Designing a minibinder against exodeoxyribonuclease V beta chain

The site on exodeoxyribonuclease V beta chain from Enterobacterales is a stretch of β-strand carrying aromatic and aliphatic side chains, bordered by loops of mixed polarity. A binder must cover this largely oily surface with side chains of matching shape, without stranding polar groups away from water. All structures and effects described here came from calculations on the interface, and none was measured in the laboratory.

The target sequence, which may represent a single domain: MVFCWQGKYYLLDYKSNWLGEDSSAYTQPAMAQAMAEHRYDLQYQLYTLALHRYLRHRLADYDYQRHFGGVIYLFLRGVAAEHPGNGIFSCRPDGELVMGMDRLFSGVSRATEAEQ

The starting binder, a helical protein of 73 residues: QNVNYTKEQVPLILIALLFLAEKLEKGEIEDPEDRKYALRFLRSKVYNPNFVKEAKKDPELYKTVQELRKFVQ

The two are predicted to dock like this:
């Protein structure tokens, strides 16, 4: 889901994955590992690229660093008051990675169009 | 363990809470266990004194906390 807050755009989802008995099992590295095992990191990178292309078309002054707030995945079972950040996976894909994917996919599109 | 929230964490957490509140309101979280944990998450933040203390530093963030409290009441 795309969510706009104070001029920044965010990609959000929730997960019901079980990583352990309590919040202590839902550290950033543990959540990152679970994301990678299910290939959700590839998925949100592609969603980030799609949003990047959309915003570039929509916003005349578009800037990735200014307008993209990041990706937030909520591991519902891992949230606890004792651990403010546990259960809340967040990252902002590196802008150079997103622009590199953008160039790569644009090259593929041009090759496909040339074959028409 | 009581841990303070940073100025950067509070907006991200509020965005996450708004997302869950919308999903709950629309009935899009169908699994009863997932609904239970989502409500617990909302309550664990909007009633947390350290979270609220940091949110009060920005009137717009604090207004959001108050709206979420009405939702989970």
């Amino acid at each position: 889901m795309v969510f706009c807050w104070q001029g920044k755009y965010y990609l959000l989802d929730y997960k019901s994955n079980w990583l352990g008995e309590d919040s202590s099992a839902y550290t950033q590295p543990a959540m990152a590992q679970a994301m990678a095992e299910h290939r959700y990191d590839l998925q949100y990178q592609l969603y980030t690229l799609a949003l990047h292309r959309y915003l570039r078309h929509r916003l005349a002054d578009y800037d990735y660093q200014r307008h993209f707030g990041g990706v937030i995945y909520l591991f519902l079972r891992g949230v606890a008051a004792e651990h403010p950040g546990n259960g809340i996976f967040s990252c902002r894909p590196d802008g150079e990675l997103v622009m590199g994917m953008d160039r790569l996919f644009s090259g593929v599109s041009r090759a496909t169009e040339a074959e028409q | 363990q009581n841990v303070n929230y940073t100025k950067e964490q509070v907006p991200l957490i509020l965005i996450a809470l708004l997302f869950l509140a919308e999903k709950l309101e629309k009935g899009e979280i169908e699994d009863p266990e997932d609904r239970k944990y989502a409500l617990r998450f909302l309550r664990s933040k909007v009633y947390n004194p350290n979270f609220v203390k940091e949110a009060k530093k920005d009137p717009e963030l604090y207004k959001t906390v108050q709206e979420l409290r009405k939702f989970v009441q």

Initially, the binder's first helix lay across the target's strands, its second helix met the loop running from target L76 to P84, and its fourth reached target W5. Each variant was made from, and compared with, the best design so far, called the reference. Replacements always refer to binder residues.

1. V3K/A38R replaced a loop valine that rested on target P84 and a second-helix alanine that grazed target L76. The variant was a poorer predicted binder than the starting design. It could not be placed on the target with confidence, so its contacts are unknown. Long, charged side chains may have suited these nonpolar neighbors badly, but either replacement could have been responsible.

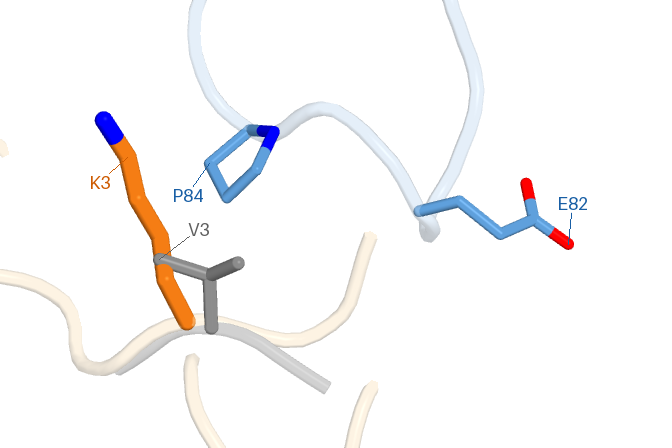
V3K near target E82 and P84, with the variant laid onto the earlier pose; in the close-ups, old side chains are gray, new ones orange and target residues blue. Dashes in these pictures mark polar contacts in a single prediction; the text goes by what most predictions agree on, which may be fewer bonds.

2. A16I/L18M altered two first-helix residues, an alanine lying against target L74 and a leucine against target F3 and W5. The pair made a poorer predicted binder. The isoleucine reached target I72, L74 and I88, but the methionine found no lasting partner and the binder shifted. New contacts, including a salt bridge from binder D31 to target R77, came with losses at target Y10, I88 and P84. Added bulk at position 16 may have displaced the helix, although its effect was not isolated.

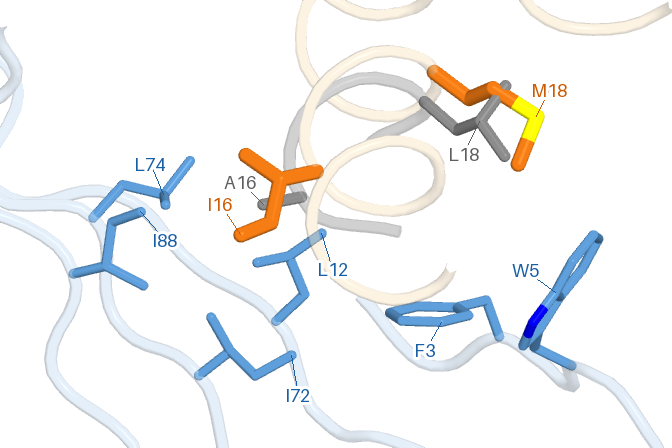
A16I/L18M with target F3, W5, L12, I72, L74 and I88.

3. F41Y/T64V added a hydroxyl to a second-helix ring touching target L74, V79 and I88, and removed one from a fourth-helix threonine beside target W5. Predicted binding was about the same. The valine stayed against the tryptophan, while the tyrosine now met target V79 and A80. Binder D34 gained a hydrogen bond to target S16, and binder K45 lost its bond to the backbone of target P84. These gains and losses may have balanced.

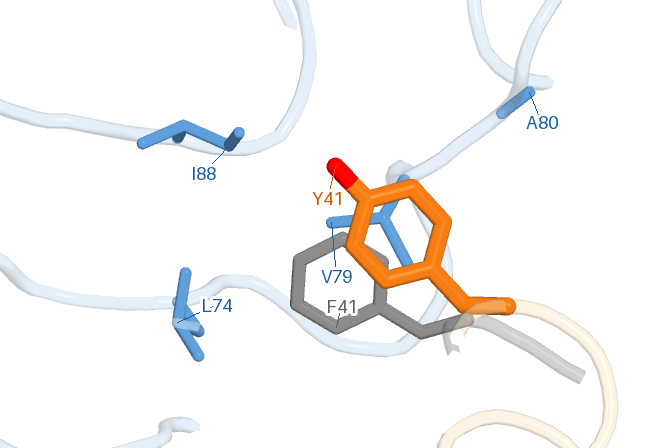
F41Y with target L74, V79, A80 and I88.

4. A16R changed only the alanine facing target L74. The result was a poorer predicted binder. The arginine touched target L74 and I88, but binder F41 lost both of those partners, and binder K45 again lost its hydrogen bond. A few contacts formed elsewhere. A long, charged side chain probably crowded this hydrophobic patch and was costly to shield from water.

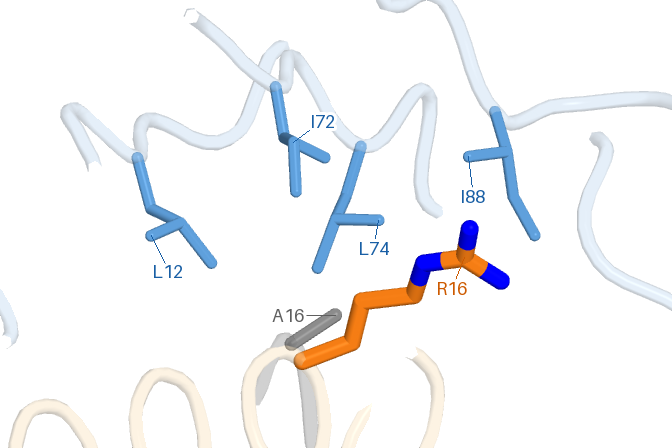
A16R with target L12, I72, L74 and I88.

5. Y5W/L20M replaced a loop tyrosine resting on target P84 and a first-helix leucine touching target L74 and L76. This variant, too, was a poorer predicted binder. The methionine kept both partners and added target Y14, whereas the new tryptophan made no consistent contact. Losing the ring's contact with the proline was a plausible cause, though the methionine could not be excluded.

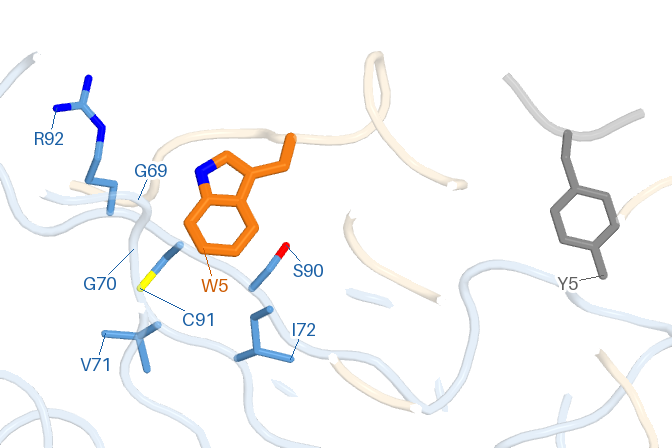
Y5W, with the old binder laid onto the new pose and target G69, G70, V71, I72, S90, C91 and R92 drawn.

6. I29S/Y37L shortened a loop isoleucine that touched target Y14 and a second-helix tyrosine that covered target L76 and R77. A poorer predicted binder resulted, and no reliable bound arrangement emerged. Both replacements removed nonpolar surface, which may have left this edge of the site too thinly covered.

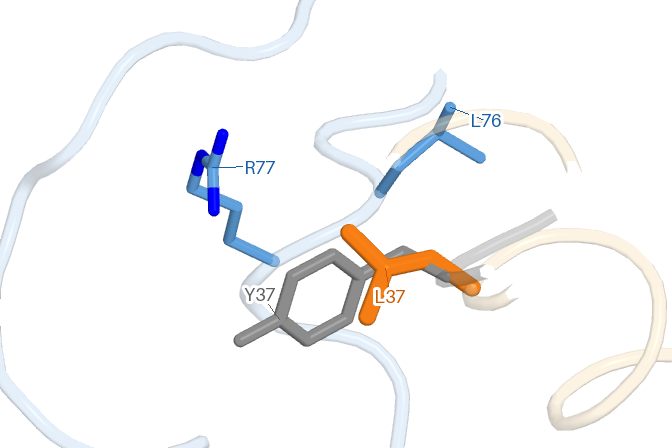
Y37L with target L76 and R77.

7. P11N/F41Y/Q66K changed a first-helix proline that brushed target W5, the phenylalanine on target L74, V79 and I88, and a fourth-helix glutamine with no regular target contact. The variant was a better predicted binder and became the reference, carrying all three replacements forward. The asparagine formed a hydrogen bond to target W5, which proline cannot do through its side chain, while the lysine remained out of contact. The tyrosine and the hydrogen bonds of binder D34 and K45 changed as in variant 3. Binder L12 also gained target I88, and binder E22 reached target M1. Since F41Y had brought no gain in variant 3, the asparagine was the likeliest contributor, but it was not tested alone.

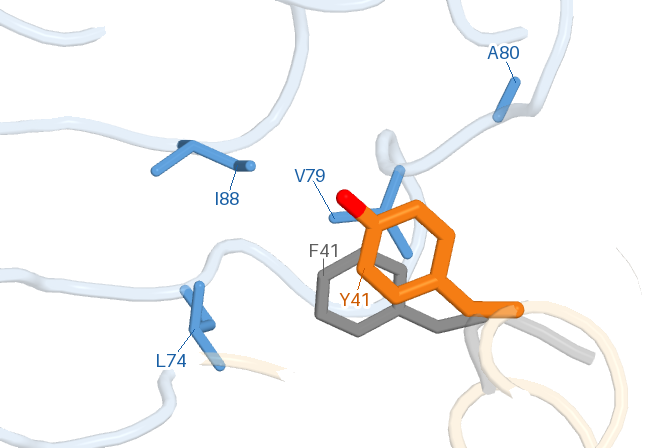
F41Y with target L74, V79, A80 and I88.

8. Y37W enlarged the aromatic side chain lying over target L76 and R77. On its own, this replacement gave a poorer predicted binder. The tryptophan touched the same two residues and nothing else changed, so the contacts did not explain the loss.

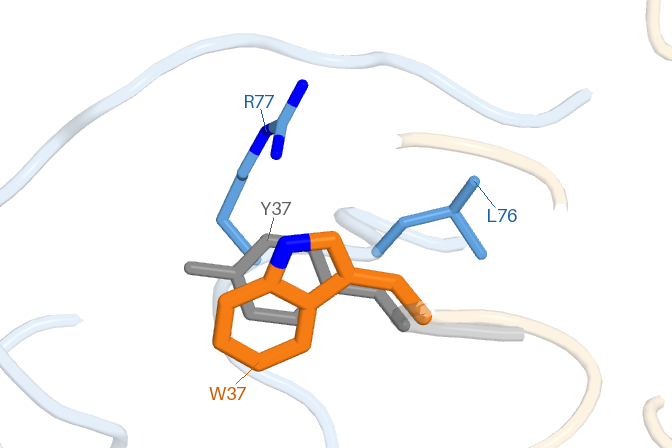
Y37W with target L76 and R77.

9. L12F/F19L/D31N altered a first-helix leucine on target I72 and I88, a phenylalanine of the same helix surrounded by target M1, L12, D13, Y14 and L74, and a loop aspartate just within reach of target R77. The combination was a far poorer predicted binder, for which no dependable complex was obtained. Leucine probably could not fill the space left by the ring at position 19. Crowding at position 12 or the loss of a negative charge near the arginine may also have mattered.

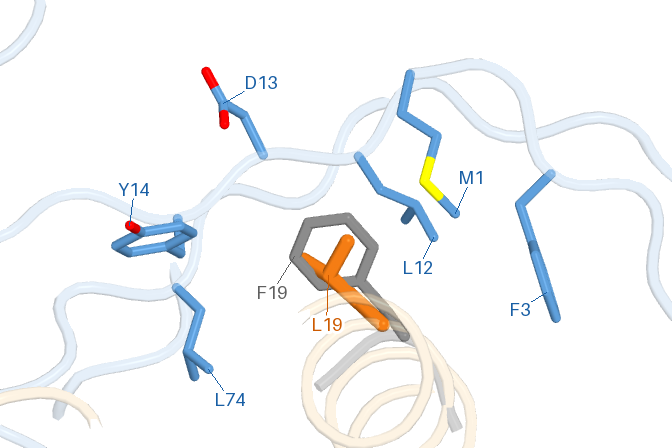
F19L with target M1, F3, L12, D13, Y14 and L74.

10. N48H/L61K replaced two peripheral residues, a loop asparagine that skimmed target A81 and a fourth-helix leucine that by now only brushed target W5 and Q6. Together they produced a better predicted binder, which became the reference. Both new side chains remained in marginal contact, but neighboring binder E60 now lay against target W5. The lysine may have helped to position that glutamate, although the contacts gave little evidence and neither replacement could be credited separately.

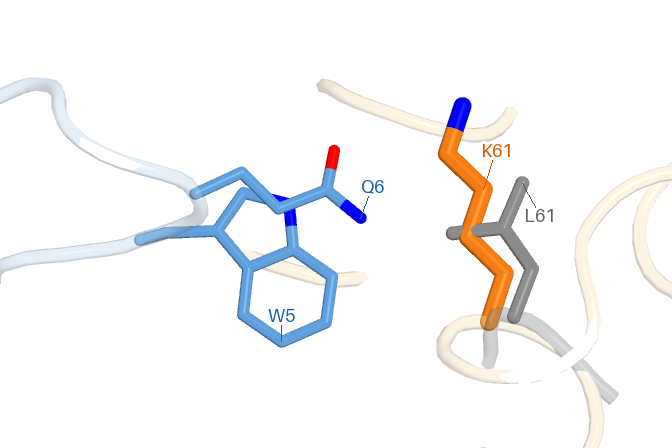
L61K with target W5 and Q6.

11. K45M changed a second-helix lysine that, having lost its hydrogen bond, made only glancing contact with target A80, A81 and P84. This single replacement made a better predicted binder and was kept in the reference. The methionine settled against target A81. It offers similar reach and flexibility without a charge, and probably suited these small nonpolar loop residues better than an ammonium group lacking a partner.

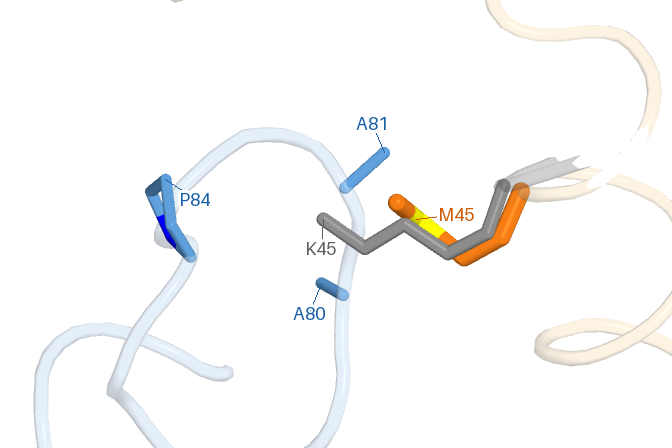
K45M with target A80, A81 and P84.

12. L18K/Y41F replaced the leucine on target F3 and W5 and reverted the tyrosine on target V79 and A80. The variant and the reference were comparable predicted binders. The phenylalanine kept both contacts and added target I88, again suggesting that the hydroxyl was dispensable. The lysine still touched both aromatic residues, perhaps through its methylene groups while its charged tip stayed in water.

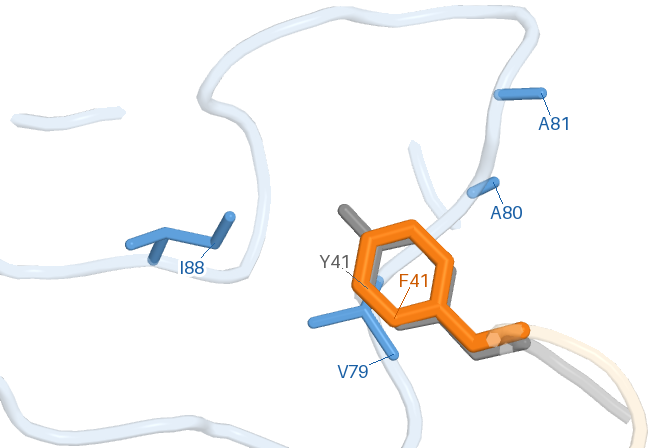
Y41F with target V79, A80, A81 and I88.

13. I15V removed one carbon from a first-helix residue nestled among target F3, W5, Y10, L12 and I72. Predicted binding was essentially unchanged. The valine kept every partner except F3, and binder N11 gained a hydrogen bond to target Y10. A smaller branched side chain apparently still covered most of the hollow.

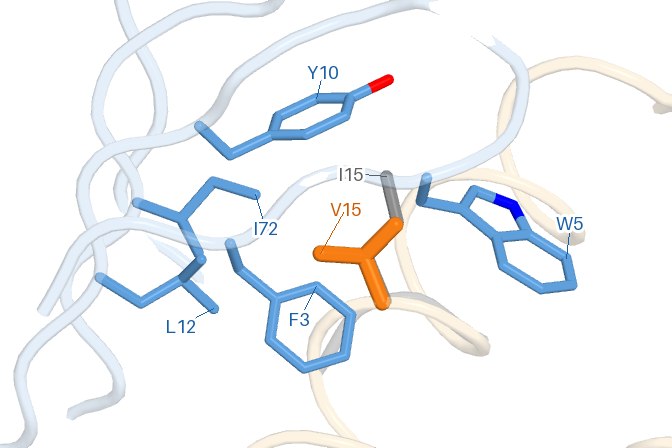
I15V with target F3, W5, Y10, L12 and I72.

14. S44L replaced a second-helix serine at the fringe of target A81. The variant was neither a better nor a poorer predicted binder. The leucine made no persistent contact with the target, so its extra hydrophobic surface presumably went unused.

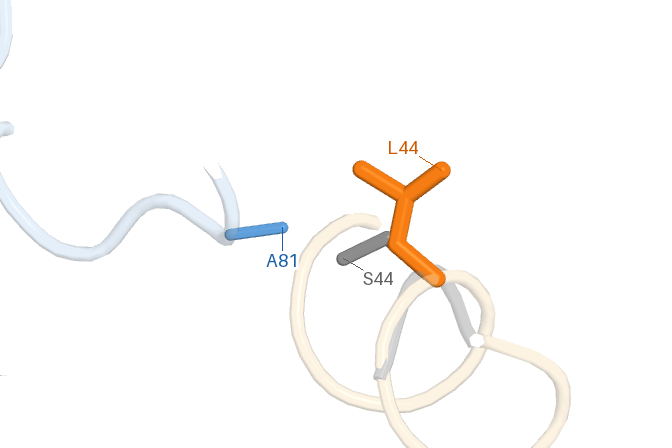
S44L with target A81.

15. A16V added two carbons to the alanine against target L74. The predicted binding stayed level with that of the reference. The valine touched both target L74 and I88 with no contacts lost elsewhere. Considered with variants 2 and 4, this suggested room for a small nonpolar side chain, but no reward for filling it.

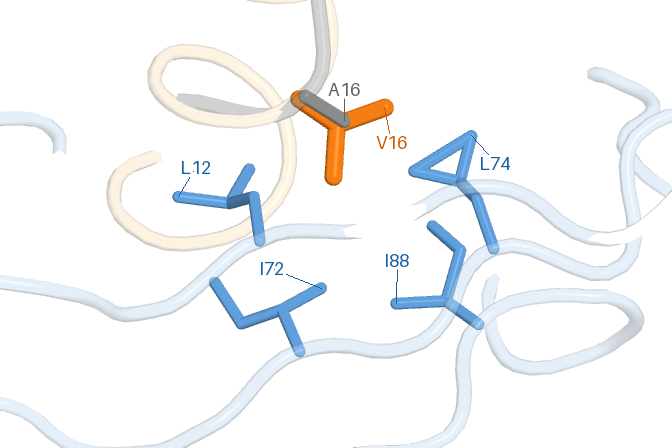
A16V with target L12, I72, L74 and I88.

16. A16K/F19L changed the same alanine on target L74 and the phenylalanine spanning target M1, L12, D13, Y14 and L74. The outcome was a far poorer predicted binder, whose position on the target was uncertain. Both replacements were suspect: a long cation at position 16 had been unfavorable in variant 4, and F19L had been part of the large loss in variant 9.

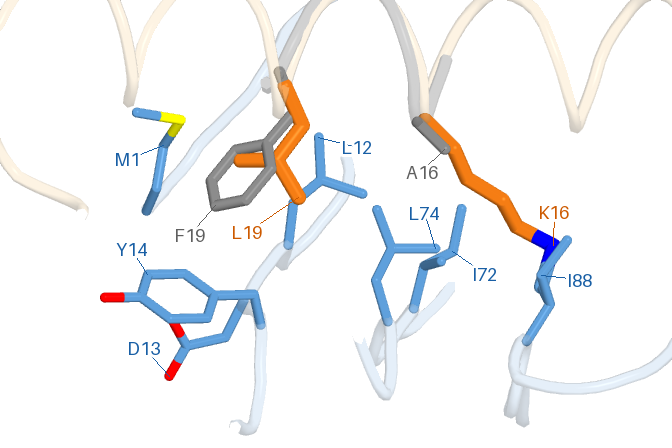
A16K/F19L with target M1, L12, D13, Y14, I72, L74 and I88.

17. I13V/I15V/F19W altered three first-helix residues: an isoleucine lightly touching target P84 and I88, the isoleucine among target F3, W5, Y10, L12 and I72, and the phenylalanine on target M1, L12, D13, Y14 and L74. The variant was about as good a predicted binder as the reference. Binder V13 only grazed target I88, binder V15 kept all five partners, and the tryptophan added target F3 to those of the phenylalanine. Binder L14 and H48 gained contacts, while binder N11 lost its hydrogen bond and binder E22 and E60 lost contacts. Position 19 thus seemed to accept a larger ring, at least beside these smaller neighbors.

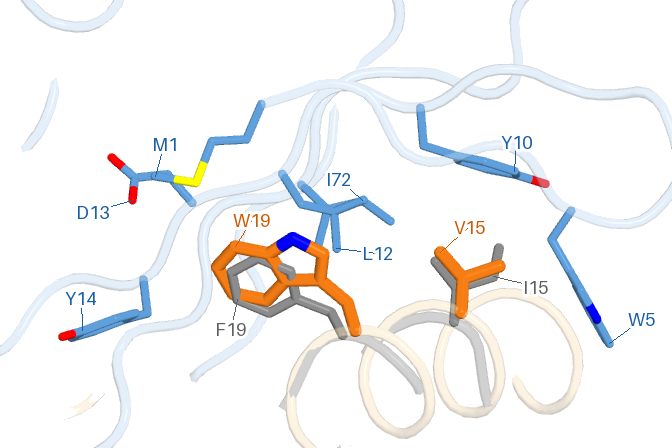
I15V/F19W with target M1, W5, Y10, L12, D13, Y14 and I72.

18. L12V/M45F shortened the leucine on target I72 and I88 and put a ring in place of the methionine on target A81. This was a far poorer predicted binder. The valine no longer reached target I88. The phenylalanine touched target V79 and A81, while binder Y41 lost target A80 and formed a hydrogen bond to the backbone of target L76. Binder Q9 and N11 also gained contacts. A gap over the strands or a rigid ring against the loop could have outweighed these additions.

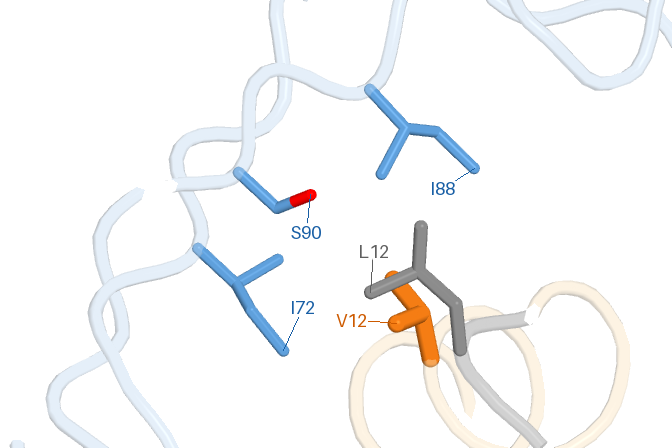
L12V with target I72, I88 and S90.

The best design overall was variant 11, a far better predicted binder than the starting design, with a confidently modelled interface. It carried P11N/F41Y/K45M/N48H/L61K/Q66K.

Its sequence: QNVNYTKEQVNLILIALLFLAEKLEKGEIEDPEDRKYALRYLRSMVYHPNFVKEAKKDPEKYKTVKELRKFVQ

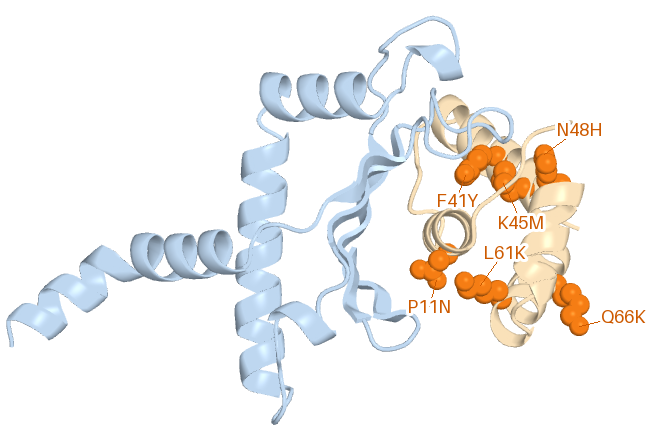
The final complex, with the target pale blue, the binder pale orange and side chains that differ from the start shown as orange spheres.

For this target, the predictions favored a hydrophobic first helix over the strands, with leucine at binder position 12, isoleucine or valine at 15, alanine or valine at 16 and an aromatic ring at 19. Binder L18 and L20 completed this face, although position 18 appeared to tolerate lysine. Against the target's loop, they favored tyrosine at binder position 37, either phenylalanine or tyrosine at 41, and methionine at 45, the only gain traced to a single replacement. At the margins, the best design retained binder V3 and Y5 on target P84 and binder I29 on target Y14, and made hydrogen bonds from binder N11, D34 and E60 to target W5, S16 and Q6, respectively.

The predictions most directly disfavored arginine at binder position 16 and tryptophan at 37. Leucine at 19, a change of size at 12 and phenylalanine at 45 also called for caution, though each was tried only alongside other replacements. Throughout, the modelled fit of a side chain appeared to matter more than its bulk or the number of residues it touched.